The target is a bacterial transcriptional regulator of the MerR family. The site of interest spans helical surfaces in its C-terminal half and the tail that ends the chain.

Target sequence: MPQQYYSVDQVAELLDLHVRTVRGYVRDGRLKATRIGKQYRIAREDLEAFTGRPAPSSSPSAGPERRQAEASVIVRIDAIGPEATMRLTNTVMAAIAHGQDGGERLRVETVYDEERAVLKVIILGGLDSTAELLKIVNALIEQPE

The binder is an antibody Fv, which starts as: VH: EVQLVESGGGLVQPGKSLKLSCEASGFTFSKSGMHWVRQAPGRGLESVAYISWNGRSSKYADAVKGRFTVSRDNAKNLLFLQMNILKSEDTAMYYCARGNGPLDYWGQGTMVTVSS VL: DIQMTQSPSSLPASLGDRVTINCQASQDVLYQLNWYQQKPGKAPKLLIYYISQLADGVPSRFSGSGSGRDSSFTISSLESEDIGSYYCQQSLSYLYTFGPGTKLEIK

Predicted complex (target, then binder):
Amino acid sequence: MPQQYYSVDQVAELLDLHVRTVRGYVRDGRLKATRIGKQYRIAREDLEAFTGRPAPSSSPSAGPERRQAEASVIVRIDAIGPEATMRLTNTVMAAIAHGQDGGERLRVETVYDEERAVLKVIILGGLDSTAELLKIVNALIEQPE
Amino acid sequence: EVQLVESGGGLVQPGKSLKLSCEASGFTFSKSGMHWVRQAPGRGLESVAYISWNGRSSKYADAVKGRFTVSRDNAKNLLFLQMNILKSEDTAMYYCARGNGPLDYWGQGTMVTVSS
Amino acid sequence: DIQMTQSPSSLPASLGDRVTINCQASQDVLYQLNWYQQKPGKAPKLLIYYISQLADGVPSRFSGSGSGRDSSFTISSLESEDIGSYYCQQSLSYLYTFGPGTKLEIK
């Protein structure tokens, strides 16, 4: 039987994030969860919504009549300090805002572990938009700090 | 309130040295890249030097390489520019600026005049 | 280093005019393009960052646009307080570089 519910620990392992980061997503409402006793339960569909593609058009007549590709990407950047992190995250957010003209939507989350100097960039959305964003990220991390 | 205050400018003879200081307040100085930008009278803006948040990386304009050294003291919120072997073409207003991309805060500048 | 050019170098204009300043980089700046205003006797002030975003307190008559290597800065209706010099600047690669500037003057 496919697993229908996940714990916070299981979600953290699947996404390669700290448990406290996943708890933050739940606390902030970014990841839907139901509390059963002292534990959170994340439904498979809610985890897939968090990590998967945006919902298709809600119009009944616009069902998936054409091929669509969506990406779910986690970029891990080691040895990155707070200066480069701020520059990268601000540039990513500006690029997303600028690119919304095309009607494509990206969901981007950033998680910075200052103690370990590790930045994770979580990108969900269309294939072309994700590829463009990855090129920007790569160019920014090539700069010395 | 973010403030950047430059000091140490003045009139000097060619071949001499000056050290500029910039005192920062109102932000976490130790997490921000810092820049020196100069402007000769009647001319445009020219980046002179960059130093990373932790001081481990720096970059210089070709015109000042080997003569100028940027440094920082994160415990005291100070940015420095040591200028050696000054030339008349180094005459300019020198600004310190903060930014990890756009230079969003600038000091008032300190004037350096290199003249016989 | 990323080379920056600007045109025009000097721009006489009348109050109420629409003013456009162009900037070109030697390579794609990946949205890392900013605009500064310098009024006479003052330090530069950030107006627009990342191509098109207004800095805090900047009037909406100022705007920016562009992609790739090319960008432009526009004042929709020139006011007397807008007199000064305008600089584009790339912030993709250290050391950051500025365009040569555009001096905006009353005609």
């Amino acid at each position: 039987m496919p697993q229908q519910y996940y714990s916070v620990d299981q979600v953290a392992e699947l996404l390669d994030l700290h448990v406290r980061t996943v708890r933050g997503y739940v606390r902030d409402g970014r990841l839907k969860a139901t509390r059963i006793g002292k534990q959170y339960r994340i439904a498979r569909e809610d985890l897939e919504a968090f990590t998967g593609r945006p919902a298709p058009s809600s119009s009944p007549s616009a069902g998936p009549e054409r091929r669509q590709a969506e990406a779910s990407v986690i970029v891990r950047i080691d040895a990155i300090g707070p200066e480069a992190t701020m520059r990268l995250t601000n540039t990513v957010m500006a690029a997303i805002a600028h690119g919304q003209d095309g009607g494509e939507r990206l969901r981007v989350e950033t998680v910075y572990d200052e103690e370990r100097a590790v930045l994770k960039v979580i990108i969900l959305g269309g294939l072309d938009s994700t590829a463009e964003l990855l090129k920007i990220v790569n160019a920014l991390i090539e700069q010395p700090e | 309130e973010v403030q950047l205050v430059e000091s140490g400018g003045g009139l000097v003879q060619p071949g001499k040295s000056l050290k500029l200081s910039c005192e920062a307040s109102g932000f976490t100085f130790s997490k921000s890249g810092m820049h020196w930008v100069r402007q000769a009278p009647g001319r445009g803006l020219e980046s002179v030097a960059y130093i990373s948040w932790n001081g481990r990386s720096s970059k210089y304009a070709d015109a000042v390489k080997g003569r100028f050294t940027v440094s920082r003291d994160n415990a005291k919120n100070l940015l420095f520019l040591q200028m050696n072997i000054l030339k008349s073409e180094d005459t300019a207003m020198y600004y310190c600026a903060r930014g990890n991309g756009p230079l969003d805060y600038w000091g008032q500048g300190t004037m350096v005049t290199v003249s016989s | 280093d990323i080379q920056m050019t600007q045109s025009p170098s000097s721009l006489p204009a009348s109050l109420g005019d629409r003013v456009t300043i162009n900037c070109q980089a030697s390579q794609d700046v990946l949205y890392q393009l900013n605009w500064y205003q310098q009024k006479p006797g003052k330090a530069p002030k950030l107006l627009i960052y990342y191509i098109s975003q207004l800095a805090d307190g900047v009037p909406s008559r100022f705007s920016g646009s562009g992609s790739g290597r090319d960008s432009s800065f526009t004042i929709s209706s020139l006011e007397s307080e807008d007199i000064g010099s305008y600089y584009c600047q790339q912030s993709l690669s250290y050391l950051y570089t500025f365009g040569p500037g555009t001096k905006l003057e009353i005609k």

Binder residues are marked VH or VL, unmarked residues belong to the target, and numbering runs sequentially along each chain. Every structure and binding effect described here is computed rather than measured.

We begin with VH S52, which rests against the target's terminal E145, and VL S93, which grazes Q143. Does the VH S52A/VL S93P candidate lose affinity for the target?

Prediction: Yes, a great deal. The candidate cannot be placed reliably on the target, so its contacts offer no explanation. Losing a hydroxyl or constraining a loop with proline could each contribute. The starting design remains the parent sequence, the best so far and the one we build on.

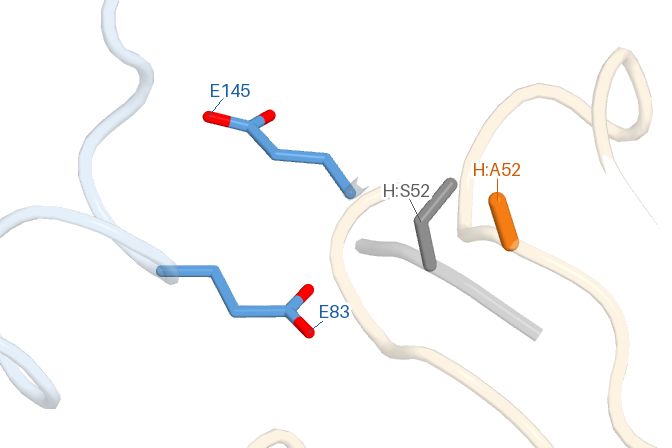
VH S52A beside E83 and E145, with the old side chain gray, the new one orange and target residues blue. Throughout, dashed lines are the polar contacts of just the one model drawn; only those that persist from model to model count as bonds in the text.

VL L30, in CDR-L1, only brushes T91, I136 and A139. Claim: VL L30Y is a better binder than the parent sequence. Agree or disagree?

Prediction: Agree, it binds better. The tyrosine lies against I136 and A139, and VL Q32 now reaches L140, although the VH G33 backbone loses its hydrogen bond to E83. The larger ring probably covers a hydrophobic patch that leucine scarcely reaches. The substitution is kept.

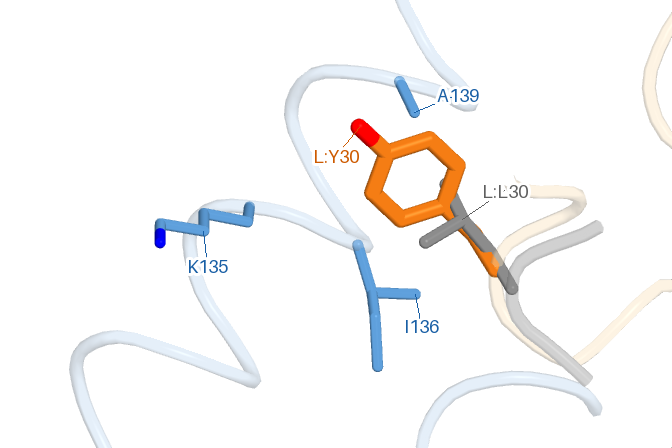
VL L30Y with target residues K135, I136 and A139.

In CDR-H3, VH N100 sits against E83 and M86, while VH G101 hardly meets R87. Does VH N100D/G101N hold on to the target more tightly?

Prediction: Seemingly yes. VH D100 keeps the M86 contact and VH N101 hydrogen bonds to N90, while VL Y94 loses its hydrogen bond to E83. A polar side chain where glycine has none is a plausible source of the gain, but the two substitutions cannot be separated. Both join the parent sequence.

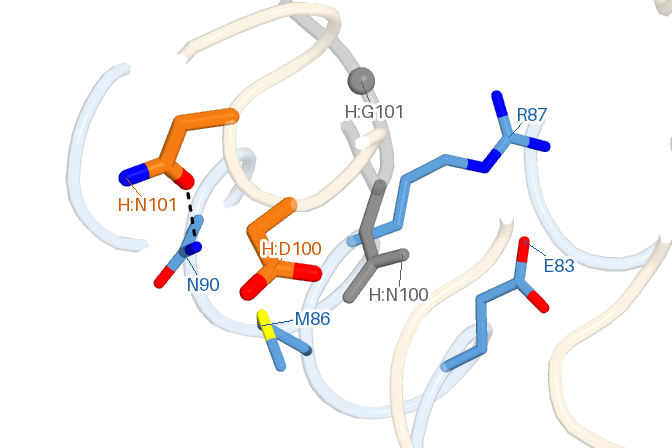
VH N100D/G101N with target residues E83, M86, R87 and N90.

VL Y31 lies across A95, H98 and I136, and VL Q32 hydrogen bonds to T91 and touches L140. How is binding affected by VL Y31T/Q32H?

Prediction: Very negatively. Threonine only skims the surface, and histidine touches T91 and L140 without the hydrogen bond. The bond from VH N101 to N90 also disappears. The pair probably sacrifices both hydrophobic coverage and polar fit, and is discarded.

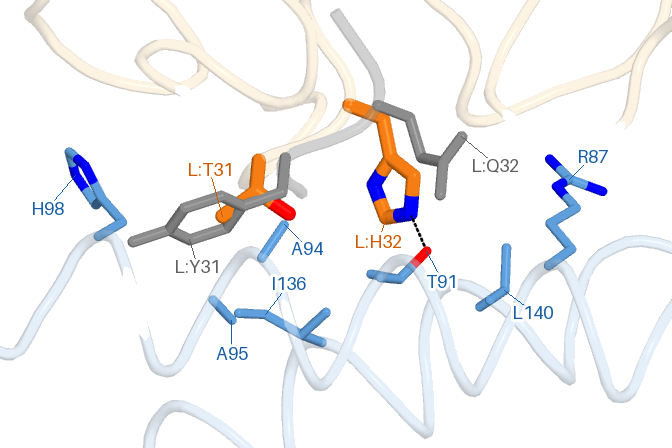
VL Y31T/Q32H with target residues including T91, A95, H98, I136 and L140.

In CDR-H2, VH Y50 hydrogen bonds to E83 and rests against both it and E145, while VH S57 bonds to the E145 backbone. In your opinion, does VH Y50R/S57Y push affinity up or down?

Prediction: Down. Arginine forms a salt bridge with E83 and the new tyrosine meets P144, but both positions let go of E145, and VL contacts with Q143 and E145 vanish too. The charge pair apparently cannot repay the disturbance along the tail. The parent sequence stands.

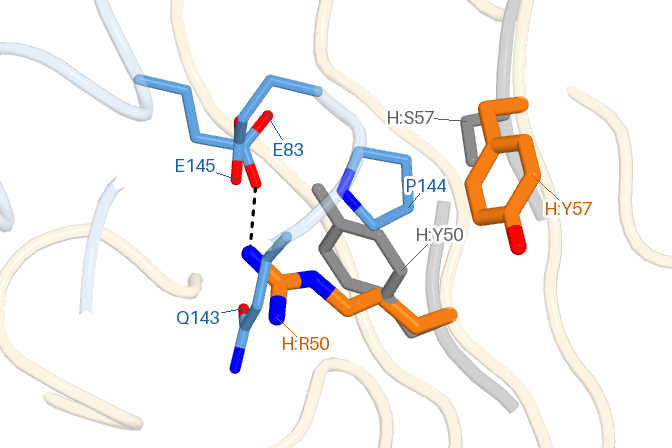
VH Y50R/S57Y with target residues E83, Q143, P144 and E145.

VH S32, in CDR-H1, makes only glancing contact with E83, and VL S93, in CDR-L3, hydrogen bonds to Q143. Does VH S32R/VL S93D lose affinity?

Prediction: No, it gains affinity. The arginine settles against M86 and VL Q32 picks up R87, even though VL D93 gives up the Q143 bond and VH D100 now sits near the like-charged E83. Arginine's long aliphatic stem may suit methionine, while the aspartate's own contacts show no obvious benefit. Both substitutions are carried forward.

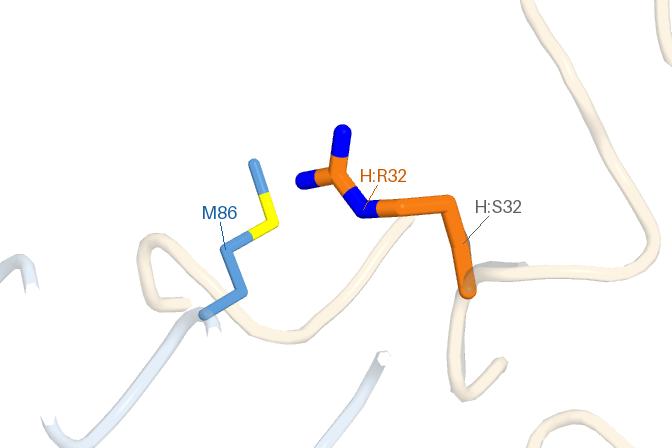
VH S32R with target residue M86.

VL Y50, in CDR-L2, covers N90, T91 and A94, and the VL S91 backbone hydrogen bonds to R87. Claim: VL Y50F/S91G binds better than the parent sequence. Agree or disagree?

Prediction: Disagree; it binds worse. Both positions keep their contacts, yet VH Y50 and VH S52 slip off E145. Glycine may loosen CDR-L3 and shift the fit, though the local contacts do not show a cause. Neither substitution is kept.

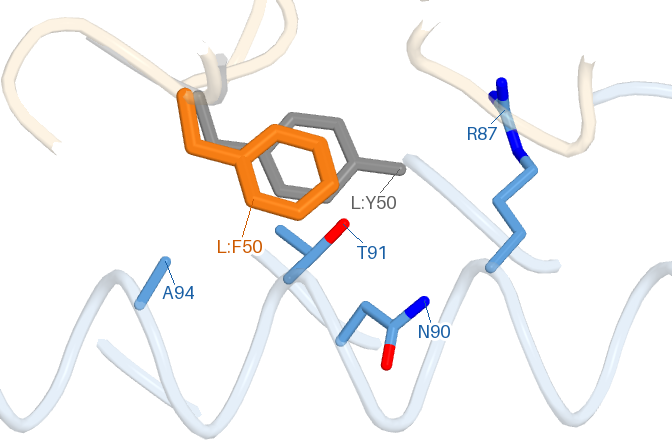
VL Y50F with target residues R87, N90, T91 and A94.

VH S57 hydrogen bonds to the E145 backbone, while VL D93 just brushes Q143. Does VH S57D/VL D93S grip the target more tightly?

Prediction: Seemingly not; its grip loosens sharply. The restored serine regains its Q143 bond, but VH D57 loses the bond to E145, and VL Q32 and VL Y94 no longer press against R87. Repulsion between the new aspartate and the acidic chain end is plausible, although either substitution could be costly. We keep the parent sequence.

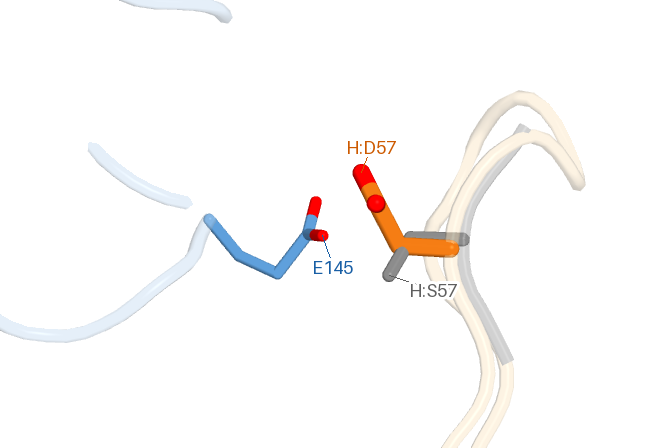
VH S57D with target residue E145.

VH W53 leans on P82 and E83, and its backbone hydrogen bonds to E83. How is binding affected by VH W53Y?

Prediction: It isn't, really. Tyrosine reproduces those contacts, while VH K31 leaves P82 and VL Y30 regains contact with I136. A smaller aromatic side chain seems sufficient here, but without a gain the parent sequence keeps tryptophan.

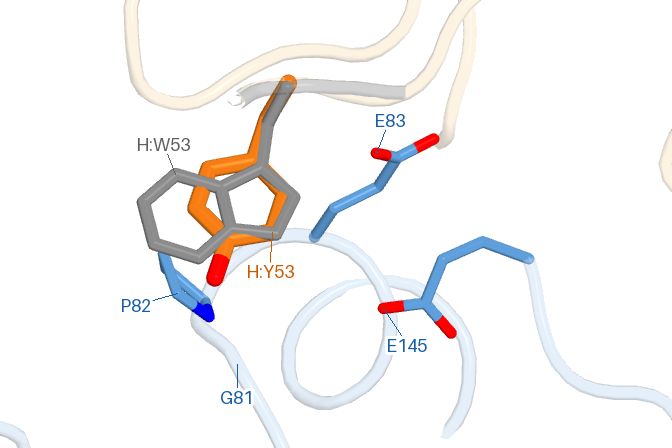
VH W53Y with target residues G81, P82, E83 and E145.

Return to CDR-L3, where VL S91 bonds to R87 through its backbone and VL D93 grazes Q143. Would you say VL S91G/D93S moves affinity up or down?

Prediction: Down, and far. The backbone bond survives and VL S93 lightly touches R87 and Q143, but VL Q32 leaves R87 and VL Q53 leaves A94. VL Y94 trades packing against E83 for a hydrogen bond. The substituted positions may matter mainly by shaping the loop. The candidate is set aside.

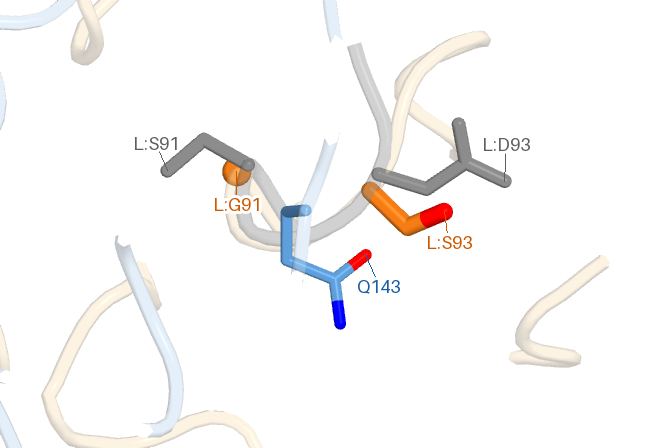
VL S91G/D93S with target residue Q143.

Take VH W53 again, against P82 and E83, together with VL D93 at the edge of Q143. Does VH W53Y/VL D93S lose affinity?

Prediction: Yes, affinity is lost. Both new residues keep the old contacts, but VL Q32 stops packing against R87, and VL Y94 against E83. Since VH W53Y alone is about neutral, VL D93S is the likely cause, suggesting that the aspartate supports its neighbours indirectly. The parent sequence is unchanged.

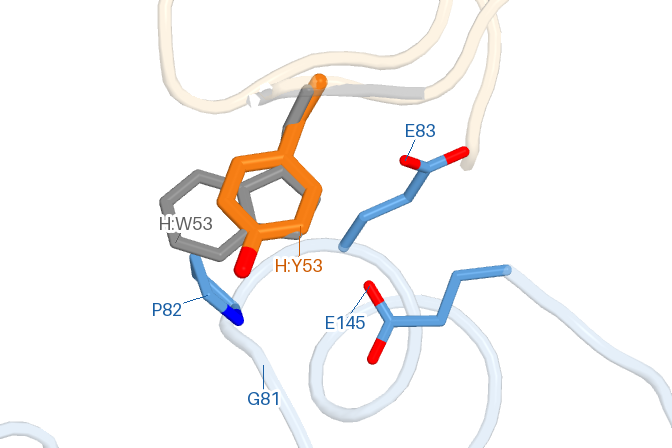
VH W53Y shown near G81, P82, E83 and E145 of the target.

Now consider VL Y50 alone, lying over N90, T91 and A94. Claim: VL Y50F is a better binder than the parent sequence. Agree or disagree?

Prediction: Disagree; it is about equal. Phenylalanine covers the same residues, so the hydroxyl appears dispensable. This also points to VL S91G as the likely liability in the earlier VL Y50F/S91G pair. Tyrosine stays.

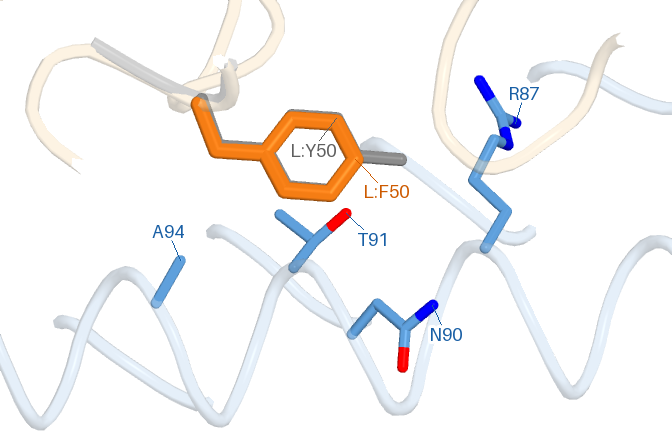
VL Y50F shown near R87, N90, T91 and A94 of the target.

VH G33 scarcely reaches E83, whereas the VH W53 ring meets both P82 and E83. Does VH G33N/W53L hold on more tightly?

Prediction: Seemingly not; its hold is much weaker. Asparagine adds no real contact, and leucine keeps E83 but loses P82. VH K31 also loses P82 and its salt bridge to E114, and VH R32 leaves M86. Removing the ring, crowding a glycine position, or both may unsettle CDR-H1. Neither substitution goes forward.

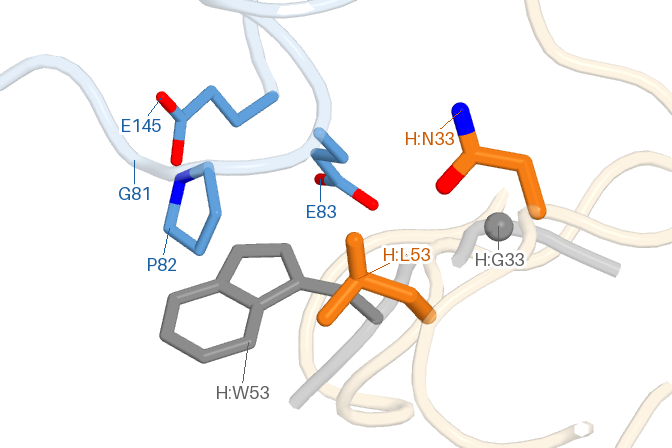
VH G33N/W53L with target residues G81, P82, E83 and E145.

In the parent sequence, VL Y30 rests on A139 and the VL S91 backbone bonds to R87. How does binding respond to VL Y30N/S91Q?

Prediction: Negatively, by a wide margin. Asparagine only skims T91, I136 and A139. Glutamine keeps the backbone bond, but VL Q32 loses R87. A small polar residue probably suits the hydrophobic patch poorly, and extra bulk in CDR-L3 may add to the cost. The pair is dropped.

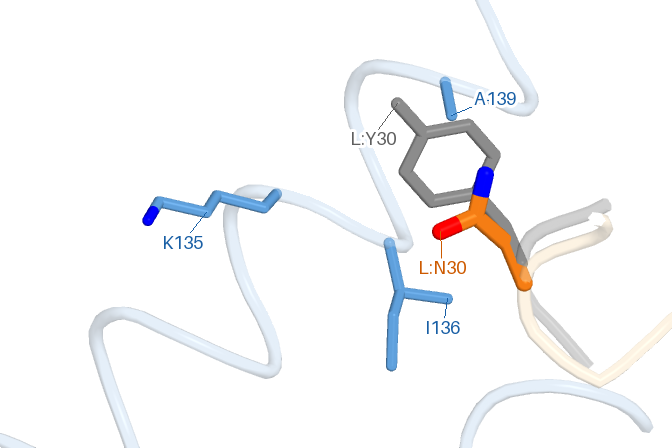
VL Y30N with target residues K135, I136 and A139.

VH R32 and VH D100 both touch M86, and the aspartate also lies against the like-charged E83. What is your view: does VH R32Y/D100R push affinity up or down?

Prediction: Neither direction, it seems. Both new residues still meet M86. The like-charge pairing disappears and the VH G33 backbone bonds to E83, but arginine forms no salt bridge and VH K31 leaves P82. Covering M86 may matter more here than a particular charge. The parent sequence is retained.

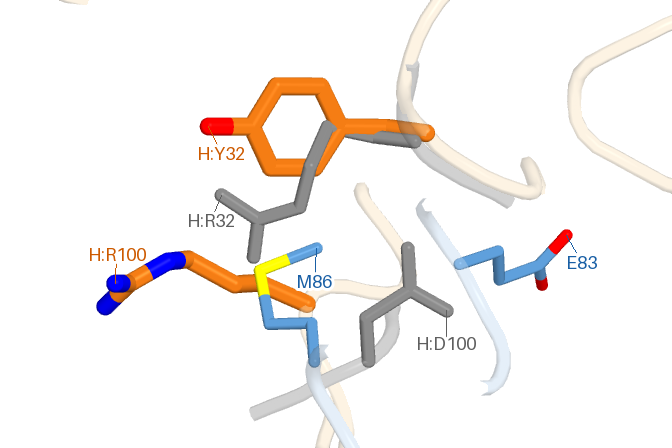
VH R32Y/D100R with target residues E83 and M86.

The best design overall carries VH S32R/N100D/G101N and VL L30Y/S93D. It is predicted to bind far better than the starting design, and its interface is modelled with confidence.

Its sequence is: VH: EVQLVESGGGLVQPGKSLKLSCEASGFTFSKRGMHWVRQAPGRGLESVAYISWNGRSSKYADAVKGRFTVSRDNAKNLLFLQMNILKSEDTAMYYCARGDNPLDYWGQGTMVTVSS VL: DIQMTQSPSSLPASLGDRVTINCQASQDVYYQLNWYQQKPGKAPKLLIYYISQLADGVPSRFSGSGSGRDSSFTISSLESEDIGSYYCQQSLDYLYTFGPGTKLEIK

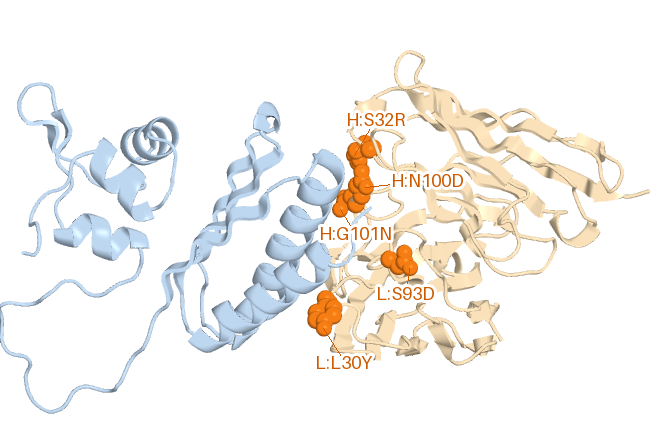
The whole final complex, with the target pale blue, the binder pale orange and side chains that differ from the start as orange spheres.

So what does this target want from a binder? The predictions favor aromatic rings against its helices: VL Y30 by I136 and A139, VL Y31 across A95, H98 and I136, VL Y50 over N90, T91 and A94, and VH W53 on P82 and E83. Phenylalanine serves about as well at VL 50, as does tyrosine at VH 53.

Around those rings, they favor polar partners: VL Q32 for T91, VH N101 for N90, VH Y50 for E83, VH S57 for the E145 backbone and VH K31 for E114. VH 32 and VH 100 appear to need side chains that reach M86, with some freedom of charge. CDR-L3, whose backbone holds R87, fares best with serine at VL 91 and aspartate at VL 93.

The predictions disfavor candidates that trade interface rings for smaller, nonaromatic side chains, put glycine or proline into CDR-L3, or place an acidic or bulky residue at VH 57 beside the tail. Those warnings come from paired substitutions, so the blame on any one residue remains an inference.